# A nanobody against a Micavibrio YcfA family protein

The target is a YcfA family protein from Micavibrio aeruginosavorus, and the sequence used here may represent a single domain of it. The binder is a nanobody (VHH). None of the designs here has been made or assayed, so all structures and binding effects are computed predictions.

Target sequence: MPTLKHNDMVDILTHDGWKCVGQTGSHEQFKHDAKPNVVTVTNHGPKDIPCGTVRSILKTAGLDNVLKQLQHGASIKQLSKQMAKEMRAHLA

Starting nanobody: QVQLQESGGGLVQAGGSLRLSCVASGRSISDDMMVWFRQAPGKERKFVAAIKLIITRYAESVKGRFTISRDNAKNTVHLQMNSLKPEDTAVYYCHSIDVPSRRRYWGKGTQVTVSS

Here is the predicted structure of the unmutated complex.
């Protein structure tokens, strides 16, 4: 599994529609308009997020599929481009 | 046998909110492209929103008001509809696309009616 930093995790959450709604010290709280959970992400600067923490955050956010794709090395940009292509092919 | 079942439609006043759900049975939808379409009477079916993995796309007319999401543990897709307008009145359909196989599945639809 590739290592993730704080910015990578925030990008994943933000892309899924999570918004930062509060912060206490380094602990940022995220909420989603359509999901009931609150996800807390700790900002330790440039340090890698421990793998167990990555799994926990993604599972709480309902993003187990993202975890699987990250284990295969996919990036959010690649996934976005692929989806745009698939929409043109299947929804045009 | 694959089935998609929509729920959560109804009558709501303009400015209100509704949350649609689409529960799938017969296969996992976690890797599918899941799509909401809507169809007003006498008009063609129109794209509303799509999700694949965590990537979302929206029709311009609903951006900022609607949010598509997925709960893979419940094999369910949701559409949170806020700031509803009379123009949003339609039958809303859940649609599942298994991209590798090109197999597609439709729900029966759920009516959303927005009164002024």

The site is mostly helical. It takes in target residues I12, H15 and D16, the stretch from G62 to Q69, and a helical face running from I76 to L91. The nanobody meets it with all three CDR loops and some framework residues. Numbering is sequential along each chain and follows no antibody scheme. Each candidate is built from, and compared with, the best design so far, called the template.

## CDR2 and the helical face

The V35→T and K52→R substitutions together are predicted to reduce affinity for the target. In the template, binder V35 rests against target L91, while K52 in CDR2 lies along target M83 and E86 and forms a salt bridge with the latter. Threonine adds a hydroxyl to a nonpolar contact, and arginine keeps the charge but changes its shape and reach. Either could be responsible, and the candidate cannot be placed reliably enough to tell. The starting design remains the template.

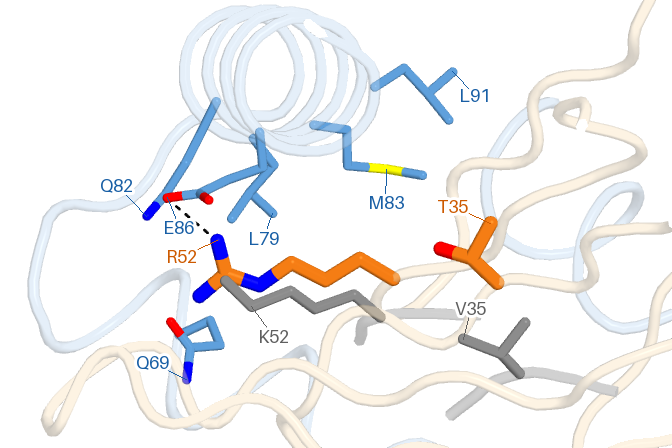
K52→R and V35→T near target M83, E86 and L91, with old side chains in gray, new ones in orange and target residues in blue. Only one of the repeated predictions is pictured each time, with dashes for its possible hydrogen bonds; a bond that most other predictions lack is treated as absent in the text.

V35→E with L53→F is likely a setback. Glutamate brings a charge to the position facing target L91, where shedding its water would be costly. Binder L53 sits among target N65, Q69 and L79, and a rigid ring may fit there less well than leucine. Both explanations are inferences, since no trustworthy complex emerges, and neither replacement is kept.

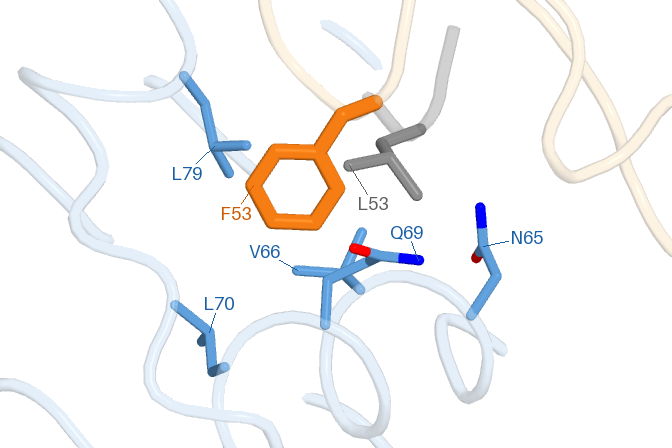
L53→F beside target N65, V66, Q69 and L79.

In the R57→Y variant, predicted recognition of the target is poorer than in the template. Binder R57 hydrogen-bonds to target S80 and lies against M87. Tyrosine also offers a polar tip and a nonpolar body, but it lacks the charge and flexibility of arginine, and the binding mode becomes uncertain. With only one residue changed, the loss belongs to this position, and R57 stays.

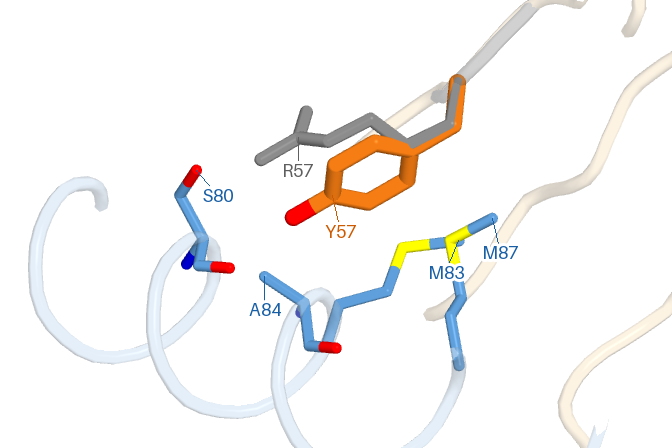
R57→Y laid onto the template's pose, near target S80, M83, A84 and M87.

In this binder, I51→V with I55→W greatly boosts predicted binding. Position 51 is marginal to the interface, brushing target M83 as isoleucine and M87 as valine. At position 55, tryptophan keeps the isoleucine's contacts with target L79, S80 and M83 and adds a hydrogen bond to S80. Its broad ring and NH group plausibly suit this mostly nonpolar surface with a serine in it, though the two replacements are not tested apart.

The neighbors adjust as well. Binder M33 gains target L91 and binder L53 trades L79 for M83, while framework F37 and F47 lose touch with L91 and M87, respectively. This candidate becomes the template.

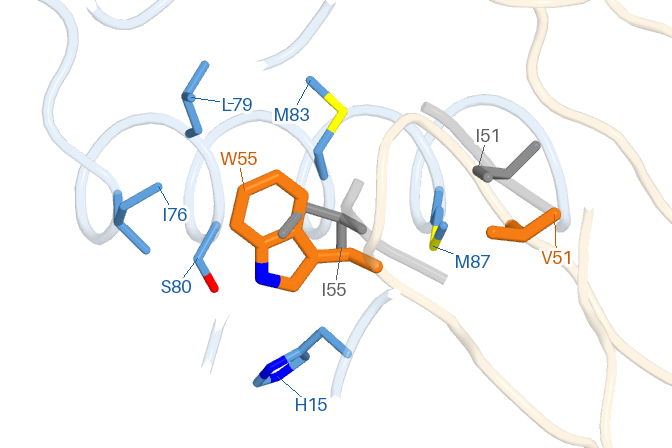
I55→W and I51→V with target H15, I76, L79, S80, M83 and M87.

The R57→I and V99→L substitutions are expected to reduce affinity sharply. In the template, binder R57 lies against target M87, and V99 in CDR3 touches target H90. Both replacements are hydrophobic, yet the candidate finds no dependable placement. As with tyrosine, position 57 may miss the long, flexible, charged side chain, although the larger residue at 99 could share the blame. Both are dropped.

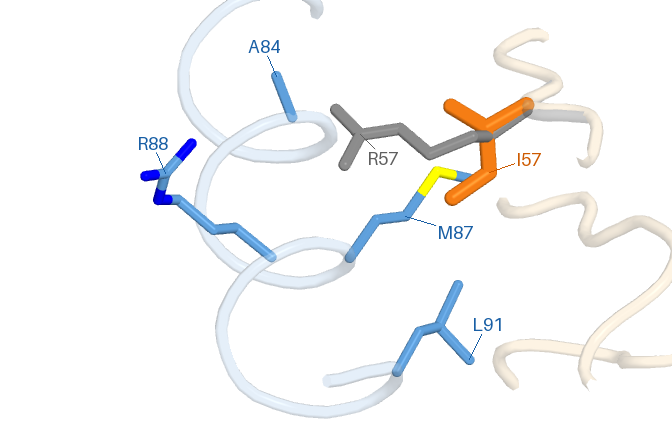
R57→I superimposed on the template's pose, beside target A84, M87, R88 and L91.

V51→W with K52→Y is likely a major setback. Binder V51 only grazes target M87, and tryptophan needs much more room. Tyrosine at 52 might cover target M83 as lysine does, but it cannot form the salt bridge to E86. Crowding and the lost charge are both plausible causes, and the modelled complex is too uncertain to separate them. The template is unchanged.

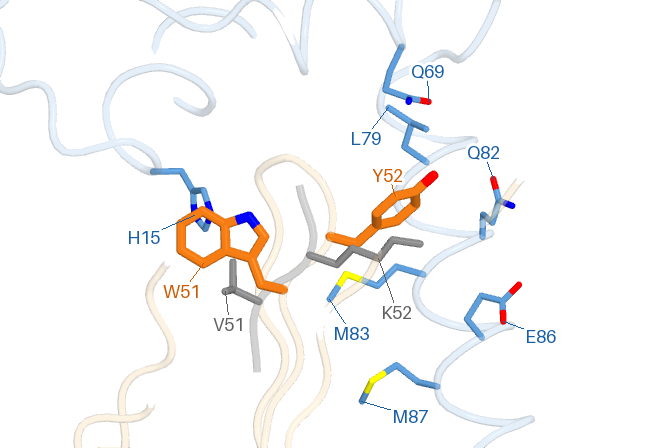
K52→Y and V51→W near target L79, M83, E86 and M87.

## The edges at N65 and H90

In the variant carrying S30→R and I97→M, computed recognition of the target is poorer than in the template. Binder residue 30, in CDR1, hydrogen-bonds to target N65 through its backbone, so arginine preserves that bond but adds no contact. In CDR3, I97 only skims target H90 and L91, whereas methionine settles against H90. Binder R104 meanwhile loses its hydrogen bond to the H90 backbone. These small shifts do not clearly explain the decline, and the pair is set aside.

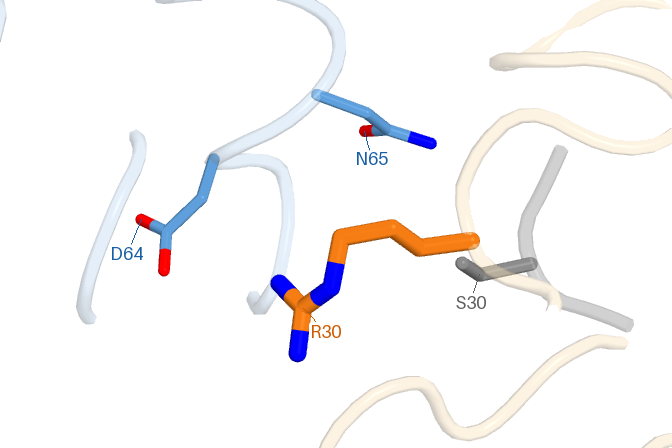
S30→R next to target D64 and N65.

In this binder, S30→Q with I97→F boosts modelled binding. Glutamine keeps the backbone bond to target N65 and also lays its side chain against that residue. Phenylalanine makes firm contact with target H90, and an aromatic ring is a reasonable partner for histidine. Framework N72 gains a hydrogen bond to the backbone of target G62, while binder V99 loses its contact with H90.

The R104 hydrogen bond disappears here too, so its loss alone cannot account for the previous result. The gain may come from either edge or both, and Q30 and F97 enter the template together.

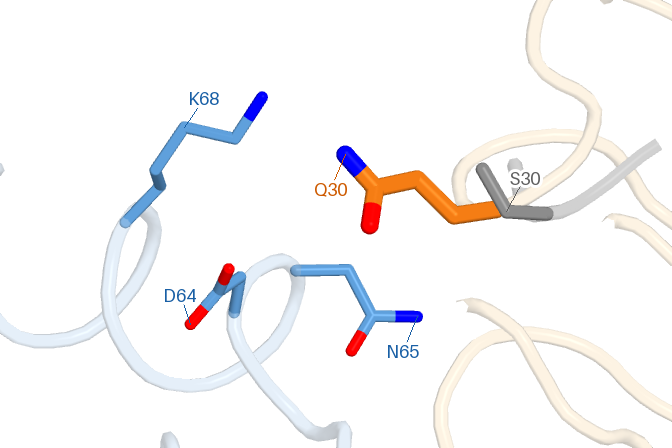
S30→Q alongside target D64, N65 and K68.

## The CDR2 tip and its CDR1 neighbors

The D31→G and I54→F substitutions are predicted to cause a large drop in affinity. Binder D31 forms a salt bridge with target K68, which glycine cannot make. Binder I54 nestles among target I12, H15, D16 and L63, a spot that may be shaped for a branched aliphatic residue and too tight for a ring. The candidate has no well-defined binding mode, the two effects cannot be separated, and neither replacement is retained.

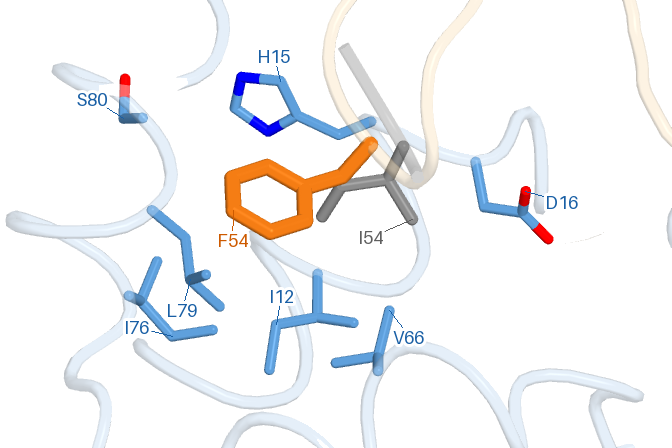
I54→F overlaid on the template's pose, among target I12, H15, D16 and V66.

L53→F with W55→L is likely a severe setback. In the template, binder L53 touches target N65, Q69, L79 and M83, while W55 spans I76, L79, S80 and M83 and hydrogen-bonds to S80. The pair in effect moves the aromatic bulk from 55 to 53, and the complex can no longer be modelled with confidence. Leucine presumably covers less of the helix than tryptophan and offers no hydrogen bond, while F53 has already appeared in a weaker candidate. The template stands.

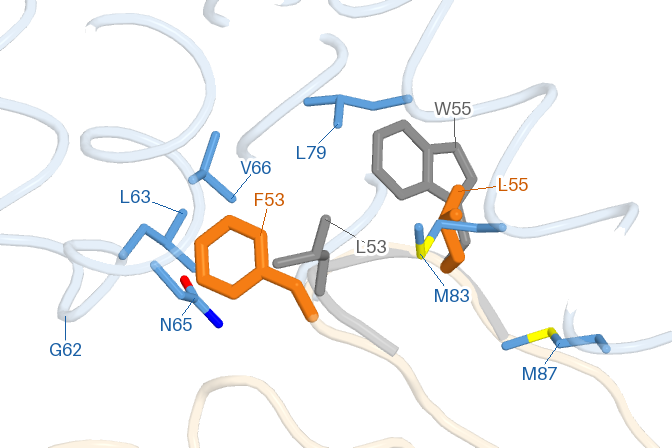
W55→L and L53→F near target N65, V66, L79 and M83.

In the variant with M33→L and W55→F, predicted recognition is far poorer than in the template. Binder M33 reaches target E86, M87, H90 and L91, and leucine keeps most of these but exchanges L91 for M83. Phenylalanine at 55 retains the tryptophan's nonpolar contacts and adds target H15, but cannot hydrogen-bond to S80.

Elsewhere, binder F47 and A50 pick up target M87, while V35 loses L91, L53 loses M83 and N72 loses its bond to G62. The smaller ring, the less flexible residue at 33 or both may seat the nanobody less well, even though much of the interface survives. M33 and W55 stay.

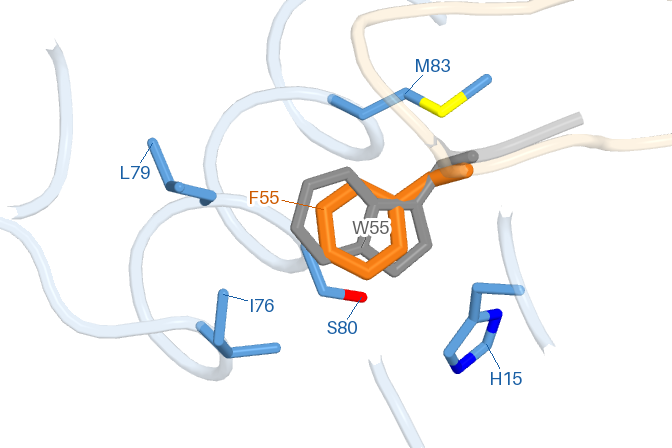
W55→F against target H15, I76, L79, S80 and M83.

## Around H90 and L91

In this binder, R104→K does not appreciably alter predicted binding. The template's R104 makes only glancing contact with target H90. Lysine sits more closely against it, and binder H95 gains both a contact and a hydrogen bond with the same residue. The extra contacts bring no evident benefit, which suggests that this position is peripheral and accepts either basic residue. The template keeps R104.

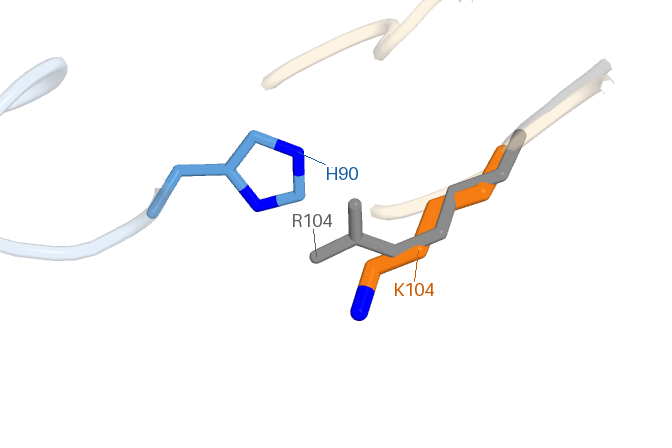
R104→K beside target H90.

The V35→S and K52→L substitutions are computed to reduce affinity greatly. Serine is smaller and more polar than the valine that meets target L91. Leucine could still lie against target M83 but leaves E86 without the lysine's charge. No credible placement is found, and both are discarded. Every replacement tried at 35 or 52 belongs to a weaker candidate, but always alongside a second change, so their individual costs are unknown.

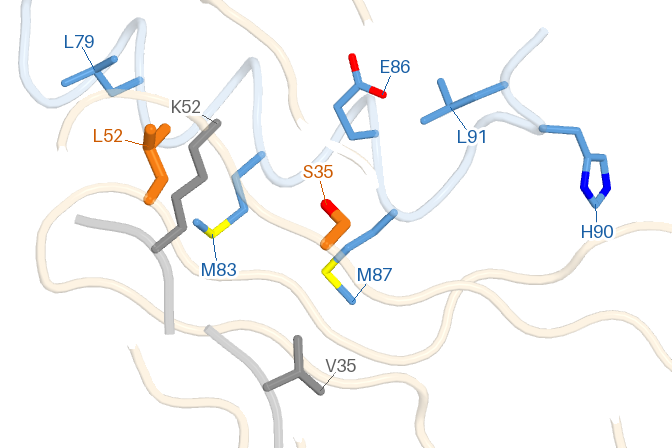
K52→L and V35→S near target M83, E86, M87, H90 and L91.

## CDR1 and the CDR2 tip

I29→T is likely an improvement. Neither isoleucine nor threonine at this CDR1 position makes steady contact with the target, so the contacts do not explain the gain. An indirect effect on the loop that carries binder Q30 and D31 is possible but unproven. T29 joins the template.

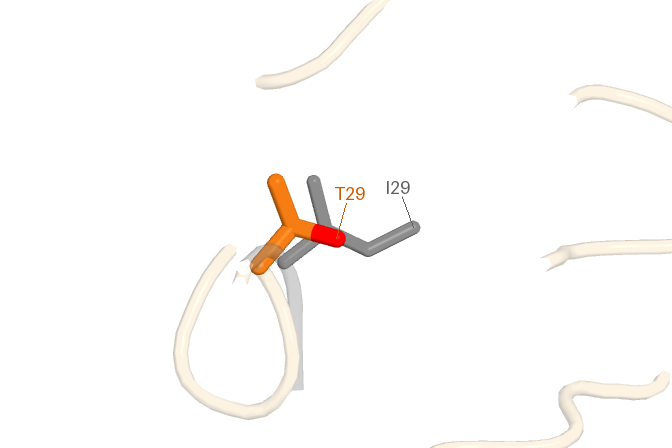
I29→T, with no target residue close enough to be drawn.

In the I54→P variant, recognition of the target is expected to be far poorer than in the template. Proline has less reach than isoleucine toward target I12, H15, D16 and L63, and it also constrains the backbone and removes an amide hydrogen. The modelled placement becomes unreliable. This single replacement shows that the position is sensitive and, with the earlier phenylalanine candidate, suggests that shape matters more here than hydrophobicity alone. I54 is retained.

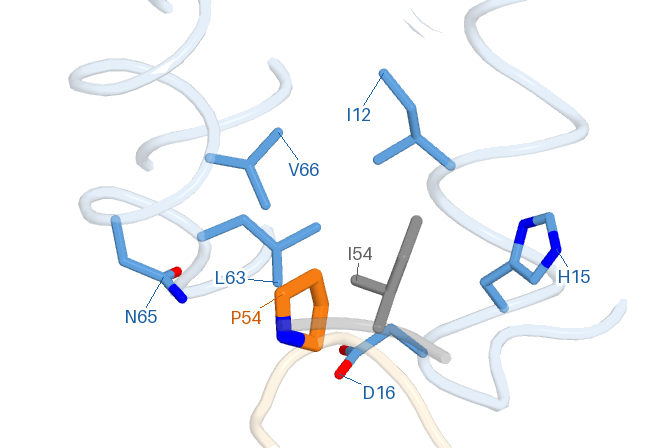
I54→P among target I12, H15, D16 and L63.

In this binder, L53→M with W55→F strongly reduces predicted binding. In the current template, binder L53 contacts target N65, Q69 and M83, and W55 covers H15, I76, L79, S80 and M83. Methionine is more flexible than leucine and phenylalanine is smaller than tryptophan, so both may fit less snugly, but no convincing complex is available to show it. The W55 hydrogen bond to S80 is absent from this template, which hints that the ring's breadth matters more than that bond. Neither replacement is adopted.

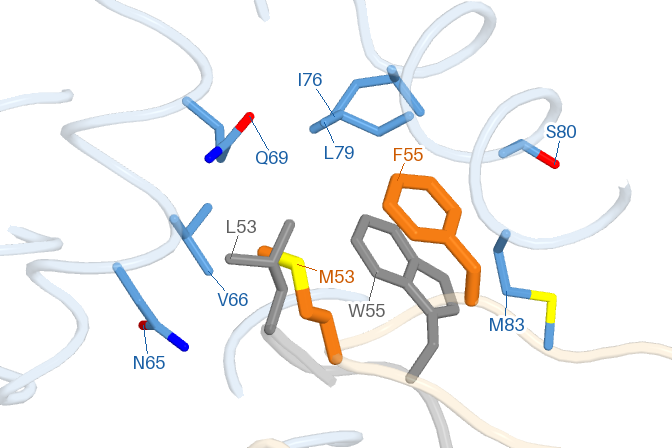
W55→F and L53→M with target N65, Q69, I76, L79, S80 and M83.

## The resulting interface

The best design carries I29→T, S30→Q, I51→V, I55→W and I97→F. It is predicted to bind far better than the starting nanobody, and its modelled interface is moderately confident.

Final nanobody: QVQLQESGGGLVQAGGSLRLSCVASGRSTQDDMMVWFRQAPGKERKFVAAVKLIWTRYAESVKGRFTISRDNAKNTVHLQMNSLKPEDTAVYYCHSFDVPSRRRYWGKGTQVTVSS

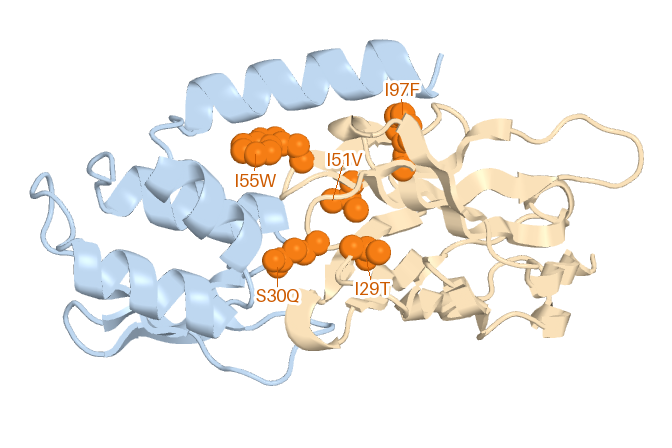
The whole final complex, with the target in pale blue, the binder in pale orange and the side chains that differ from the start as orange spheres.

The predictions favor an interface centered on CDR2. Binder position 55 does best with a broad tryptophan ring over target H15, I76, L79, S80 and M83. Beside it, they favor isoleucine at 54 against I12, H15, D16 and L63, and leucine at 53 against N65, Q69 and M83. Around this core, the preferred design keeps K52 paired with target E86, D31 paired with K68, and R57 along M87.

Farther along the target helix, the predictions favor nonpolar cover for M87, H90 and L91, supplied by binder M33, V35, F47 and F97. Glutamine at 30 suits the N65 edge, threonine is preferred at 29 without touching the target, and 104 accepts arginine or lysine.

The clearest things to avoid are proline at 54 and tyrosine at 57, each unfavorable on its own. Paired replacements also argue, less directly, against shrinking W55, placing rings at 51, 53 or 54, making 35 polar, or exchanging K52, even for arginine.